# A helical minibinder on an Aha1-like C-terminal domain

The surface this binder covered was a patch of aromatic side chains, contributed by a helix, strands and a loop of the target, with charged and polar groups around its rim. The target was an Activator of Hsp90 ATPase homologue 1/2-like C-terminal domain-containing protein, and the binder was a helical miniprotein of 71 residues. All structures here were computer models, and every binding outcome was predicted from them rather than measured.

Target sequence: MKPTSEKSTRTPRAKKPALRTTTIKQKEFIRAKPVEIYDALLNEQKHSAFTGARATCERRVGGRFTAWDGYISGKNLKLENASRIVQEWKTTEWPSGCKPSLLELKFKVKGRGTEVTMIQKNVPSIQADNYRRGWIDYYWQPLKKYFSGNRWKTSFEF

Starting binder sequence: DPEERRLLRFFERDDFALNVAASLAVRPYGNPAMARIARGLRKYANDPEEKREYRRLFVRELVRLMREARQ

Computed backbone of the complex, before any changes:
Amino acid sequence: MKPTSEKSTRTPRAKKPALRTTTIKQKEFIRAKPVEIYDALLNEQKHSAFTGARATCERRVGGRFTAWDGYISGKNLKLENASRIVQEWKTTEWPSGCKPSLLELKFKVKGRGTEVTMIQKNVPSIQADNYRRGWIDYYWQPLKKYFSGNRWKTSFEF
Amino acid sequence: DPEERRLLRFFERDDFALNVAASLAVRPYGNPAMARIARGLRKYANDPEEKREYRRLFVRELVRLMREARQ
């Protein structure tokens, strides 16, 4: 006898979770130090500033975070200062019963800035193109703009 | 409304863009209607019928705000 909580009696489930997933890989160059980009992603005031929407972050392993007014949420799994972030990451449209994506960000000095390498595993395939564009449009481009202003802000910090 | 139809077609294809736009539209002065719509988009993200309705409500409110800002 296999008890299944899904079949414990009532109505049969009308649909099954989408199980097709894919991996997103992106590499970006940002003119800022690794620690600055690392901090901007984990500090809720800085994250809110570069996105323009509310973010929260309990900055510790096991801490929860949100972004984009609660659209994105997850949990910090690894926080290796200035070098690597690993998070569980999902959106409000995440299929029920499915594990979140696993997001890894690495930061390496490259010339006058940082090479950011992103690998996001377990992404629902139906959303992958949306999330690929989303990372570029709503994270990398805003971060590049955020730190472009900071570099020129040196001339305004009198 | 052609602008509403174009925006609706765009947001039908891209949940990330839709939710980003909604998050930005609730911002600084608090629009109670937009705040309610954004909560609905999040709450009903996996209910196709409700999601479709909230997406339509979002686009209508967004166009209204854009036209007000042009004034």

In the starting model, the binder's second helix lay across the patch. Its F16 sat among the target's Y71, W89, Y131, G134 and Y138, while its V20, S23 and L24 lined up along the target's W68. At the rim, binder residues R13 to D15 met the target's Q127, N130, R133 and E93, and binder residues R42, A45 and N46 reached the target loop running from T92 to W94. Each step made one swap in the best design so far and was judged against that design.

## Step 1: F10->R

F10, in the binder's first helix, had no steady contact with the target. With arginine there, computed binding went up, and the swap was kept.

R10 only grazed the target's Y138, too lightly to explain the gain. A charged side chain may simply have suited this peripheral position better than an aromatic ring.

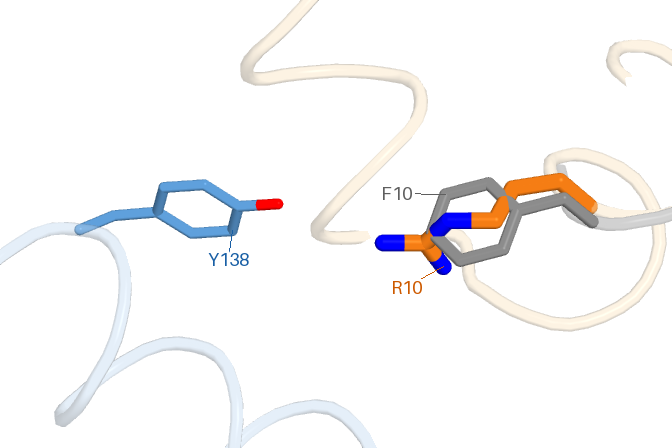
F10->R near the target's Y138, with the old side chain in gray, the new one in orange and target residues in blue. Each close-up shows one of several predicted models, with close polar atoms joined by dashes; the text follows the consensus of the predictions, so the two can differ.

## Step 2: V20->L

The binder's V20, in the second helix, rested against the target's W68 and Y138. Predicted binding was sharply reduced by leucine, so valine stayed.

The variant could not be placed on the target with confidence. Leucine is just as hydrophobic but reaches farther, and the space beside the two rings probably had no room for it.

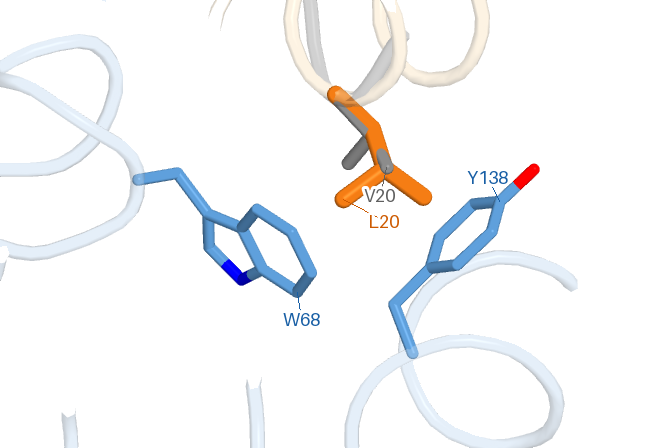
V20->L with the target's W68 and Y138, the variant laid onto the earlier design's pose.

## Step 3: N46->I

N46, in a binder loop, lay against the target's E93 and hydrogen-bonded to the backbone of W94. The isoleucine variant was expected to be a much weaker binder and was dropped.

I46 made no steady contact, and the pose shifted. The binder's D14 lost its salt bridge to R133, S23 its hydrogen bond to the W68 backbone, and L24 its contact with G52. An isoleucine side chain cannot hydrogen-bond, so the swap probably removed a polar tether that helped position the whole binder.

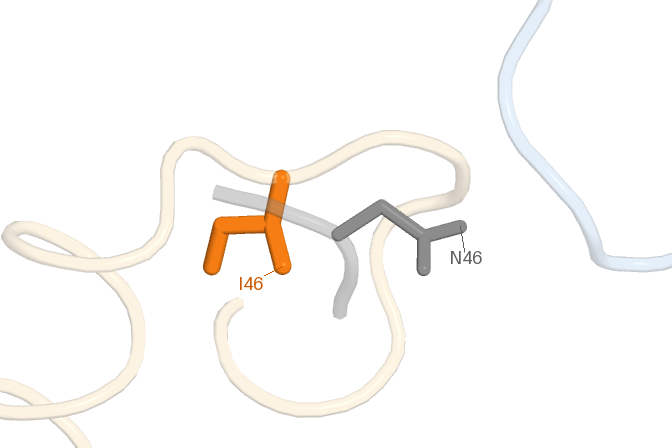
N46->I, with the old binder laid onto the new pose and no target residue close enough to draw.

## Step 4: A17->L

A17, in the binder's second helix, just brushed the target's Y138. Computed binding went down steeply with leucine, and the swap was discarded.

L17 touched Y138 no more firmly, and the binder took up a different pose. The extra bulk may have kept the helix from seating as before.

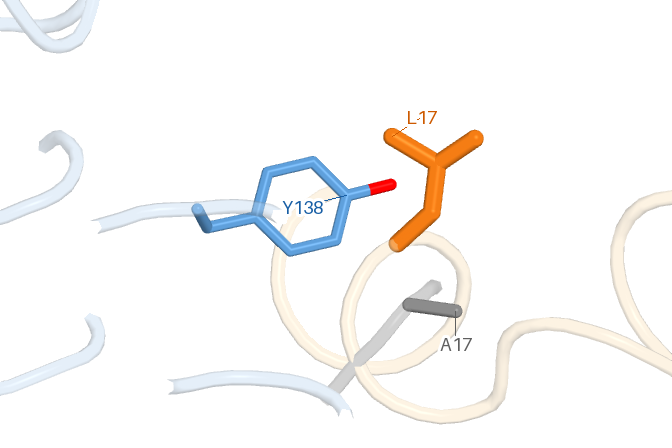
A17->L beside the target's Y138.

## Step 5: A17->V

The same binder alanine, with its glancing contact to the target's Y138, was next changed to valine. Predicted binding was greatly reduced, and alanine remained.

The model gave no reliable placement. Valine's branching suits a helix poorly, but leucine favors helices and had also fared badly, so size seemed the likelier common cause. A position with little contact need not have room to spare.

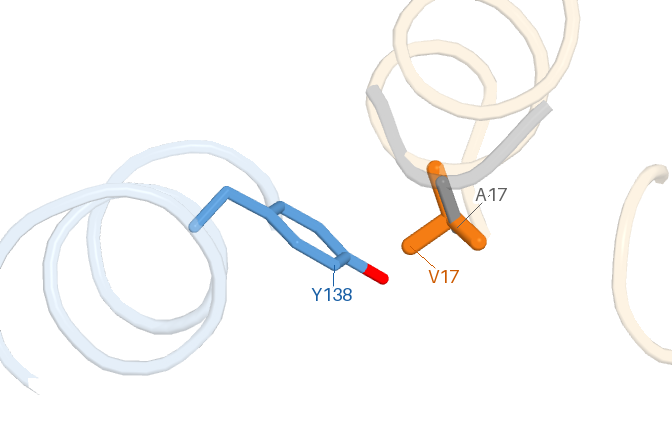
A17->V with the target's Y138, the variant laid onto the earlier design's pose.

## Step 6: D15->E

D15, at the start of the binder's second helix, hydrogen-bonded to the target's Q127 and lay against E93 despite their shared negative charge. Glutamate made for a far weaker predicted binder and was not kept.

No trustworthy pose emerged. The charge was the same, which pointed to geometry: an extra methylene could have moved the carboxylate away from Q127 or nearer to E93. Aspartate is also good at capping the start of a helix, which may have mattered.

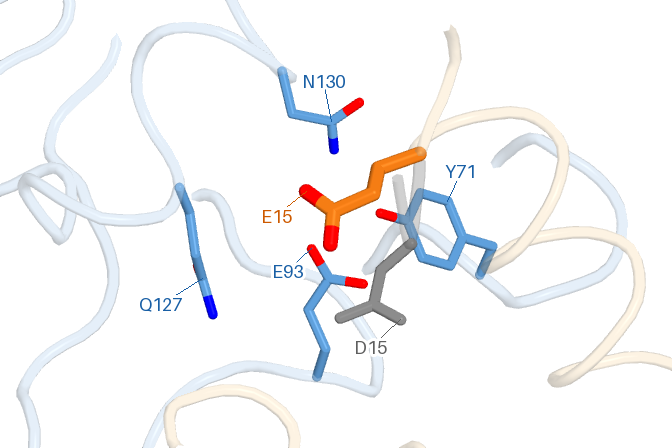
D15->E with the target's Y71, E93, Q127 and N130.

## Step 7: P28->R

P28, late in the binder's second helix, made no steady contact with the target. Predicted binding was improved by arginine, and this variant, carrying R10 and R28, became the best design so far.

R28 made no steady contact either, but its neighbors rearranged. The binder's R27 gained a contact with the target's A53 and a salt bridge to D69, while the binder's R42 lost its own bridge to D69. S23 moved its hydrogen bond from the W68 backbone to D69, and L24 came away from G52. The benefit was probably indirect: proline disrupts helical hydrogen bonding, and replacing it may have let this end of the helix present R27 better.

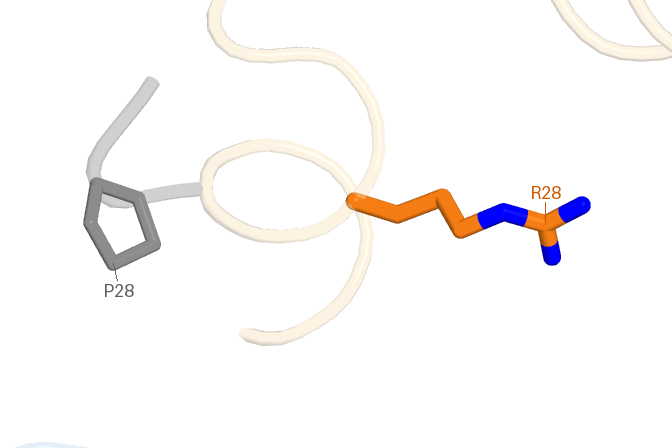
P28->R, with the old binder laid onto the new pose and no target residue near enough to be shown.

## Step 8: N19->Q

The binder's N19, in the second helix, lay against the target's Y71. With glutamine, computed binding went down, and asparagine was retained.

Q19 still touched Y71, and the binder's R10 and F11 picked up contacts with F156 near the target's C-terminus. The contacts did not explain the drop, though the longer amide may have fitted less neatly beside the ring.

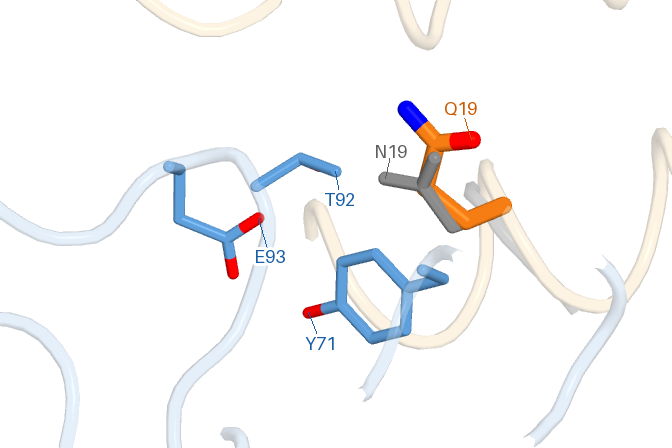
N19->Q with the target's Y71, T92 and E93.

## Step 9: R42->L

R42, in the binder's third helix, at this point leaned on the target's T92. Leucine left predicted binding essentially unchanged and was not adopted.

L42 settled against the target's Y71 instead. One modest contact seemed to have replaced another, and the positive charge was apparently dispensable in a design where R27 paired with D69.

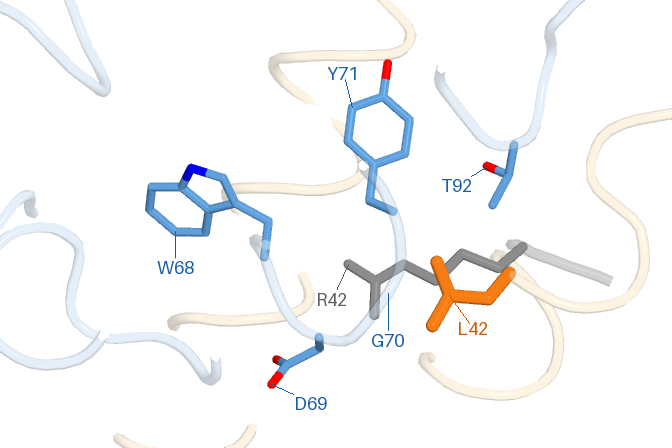
R42->L with the target's W68, D69, G70, Y71 and T92.

## Step 10: N19->D

The binder's N19, lying on the target's Y71, was now exchanged for aspartate. This variant was expected to be a much weaker binder and was set aside.

It had no dependable pose. Aspartate has nearly the shape of asparagine, but it would bring a negative charge against an aromatic ring, near the target's E93 and the binder's own D15. Together with the glutamine result, this suggested that the site favored a side chain both short and neutral.

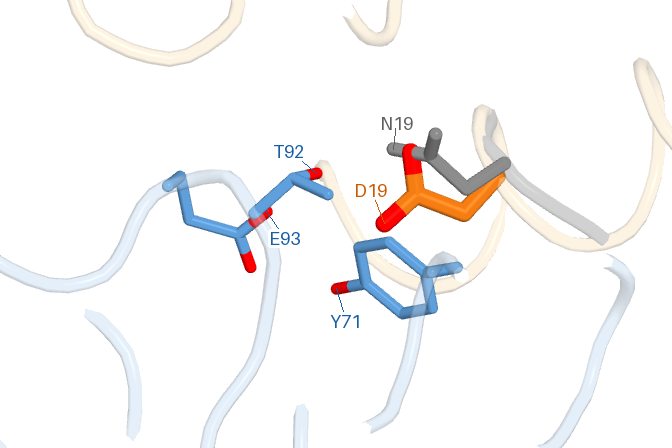
N19->D with the target's Y71, T92 and E93, the variant laid onto the earlier design's pose.

## Step 11: R13->E

R13, at the end of the binder's first helix, hydrogen-bonded through its backbone to the target's N130. Computed binding held about level after the charge reversal, and arginine stayed.

E13 made the same bond, which likely explained the tolerance, since the side chain took no part in it. The binder's A21 and R28 also met the target's F158 and F156, respectively, with no evident benefit.

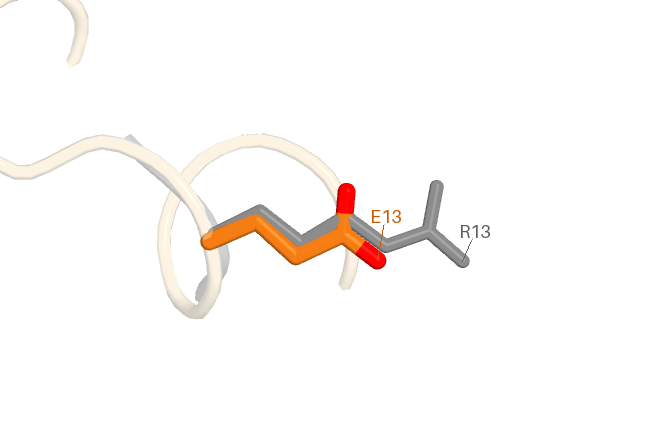
R13->E, with no target residue close enough to draw.

## Step 12: D14->E

D14, in the loop between the binder's first two helices, touched the target's N130 and formed a salt bridge with R133. The glutamate variant was expected to bind about as well and was not carried forward.

E14 kept the salt bridge but not the N130 contact. The binder's backbone hydrogen bond to N130 passed from R13 to F16, while F16 also reached the target's Y139 and F11 reached F156. The loop seemed able to absorb the extra length through small adjustments.

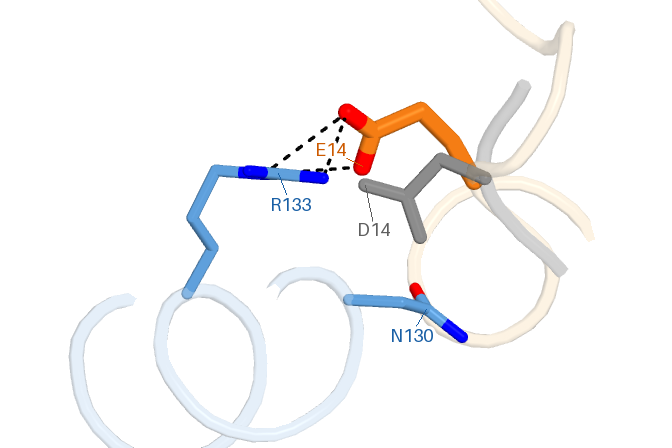
D14->E with the target's N130 and R133.

## Step 13: S23->K

The binder's S23, in the second helix, sat against the target's W68 and hydrogen-bonded to D69. Computed binding fell a long way with lysine, so serine was kept.

The model could not settle on a convincing complex. Lysine might in principle pair with D69, but the helix ran close to W68 here and a long side chain probably did not fit. It may also have competed with the binder's R27 for the same carboxylate.

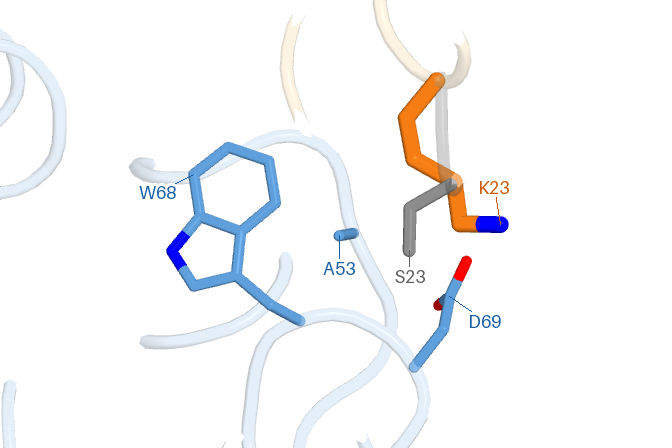
S23->K with the target's A53, W68 and D69.

## Step 14: N46->Q

In the best design so far, the binder's N46 hydrogen-bonded to the backbone of the target's T92 and W94 and touched E93. Predicted binding was about the same with glutamine, and the design kept asparagine.

Q46 preserved both hydrogen bonds. Elsewhere, the binder's D15 lost its bond to Q127 and A45 its contact with E93, while R10, F11 and A17 met the target's F156. Set beside the isoleucine result, this suggested that the amide mattered more than its exact reach.

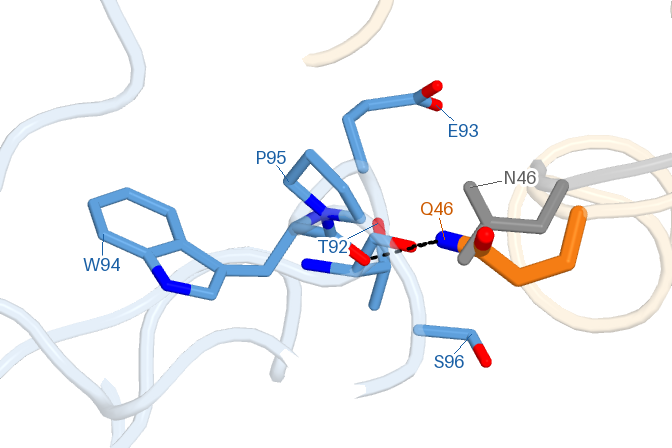
N46->Q with the target's T92, E93, W94, P95 and S96.

## Step 15: D14->S

The binder's D14, in contact with the target's N130 and salt-bridged to R133, was changed to serine. Computed binding hardly moved, and aspartate stayed in place.

S14 gave up the salt bridge and hydrogen-bonded to N130. The binder's F16, V20 and A21 gained contacts with the target's Y139, F156 and F158, respectively, while S23 came off W68. The bridge was apparently replaceable, as is often the case for charge pairs exposed to water.

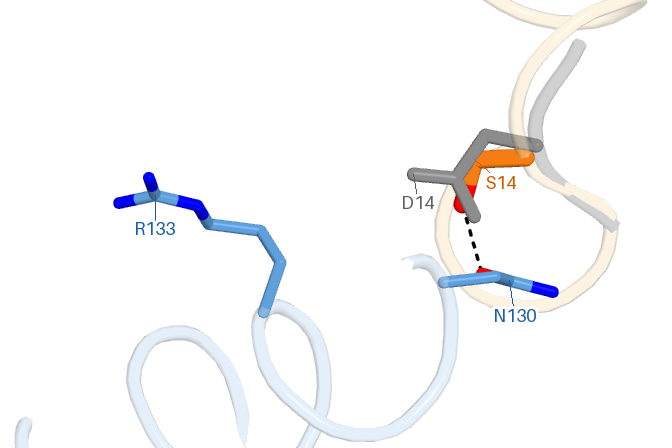
D14->S with the target's N130 and R133.

## Step 16: F16->I

F16, in the binder's second helix, was nestled among the target's Y71, I72, W89, Y131, G134 and Y138. Isoleucine greatly reduced predicted binding and was rejected.

I16 touched N130, Y131 and Y138 but no longer reached Y71, I72, W89 or G134. The binder's N19 gained a hydrogen bond and K51 a salt bridge, both to the target's E93, while D15 lost its bond to Q127 and A45 and N46 let go of T92. The smaller, branched side chain probably could not fill a pocket suited to a flat ring, and the new polar contacts did not compensate.

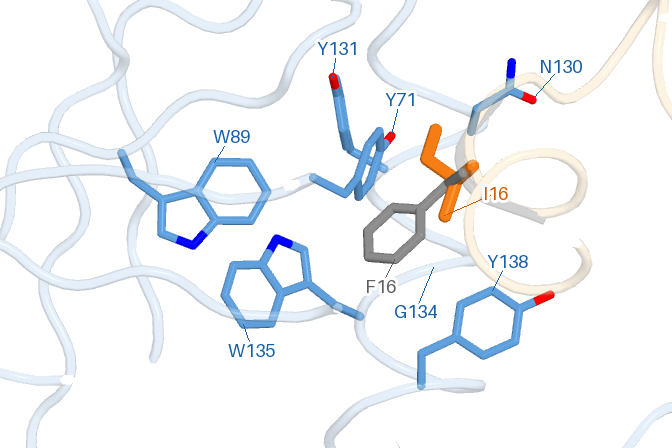
F16->I with the target's Y71, W89, N130, Y131, G134, W135 and Y138.

## The resulting design

The best design overall came from step 7 and combined F10->R with P28->R. It was expected to be a much stronger binder than the starting design, and its interface was modeled with confidence.

Final binder sequence: DPEERRLLRRFERDDFALNVAASLAVRRYGNPAMARIARGLRKYANDPEEKREYRRLFVRELVRLMREARQ

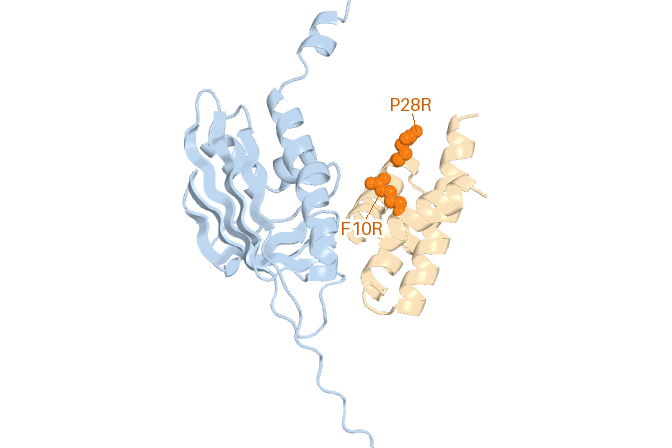
The whole final complex, with the target in pale blue, the binder in pale orange and the side chains that differ from the start as orange spheres.

## What this target wants from a binder

The predictions favored a closely fitted second helix, anchored by phenylalanine at binder position 16 in the pocket lined by the target's Y71, I72, W89, Y131, G134 and Y138. Around it they favored compact binder side chains: alanine at 17, neutral asparagine at 19 against Y71, valine at 20 against W68 and Y138, and serine at 23 beside W68 and D69. The binder's L24 on W68 and R27 paired with D69 extended this face, although neither was varied.

At the rim, the models preferred aspartate at binder position 15, near the target's Q127, and an amide at 46 to hydrogen-bond with the backbone of T92 and W94. Binder positions 13, 14 and 42 tolerated the swaps tried. Both predicted gains came from arginines at positions 10 and 28, which had little or no direct contact, so residues beside the interface deserve attention too.

The predictions argued against added bulk at binder positions 15, 17, 19, 20 and 23, a negative charge at 19, a smaller aliphatic group at 16 and a hydrophobic one at 46. Extra contacts with the target's F156 and F158 never came with better computed binding.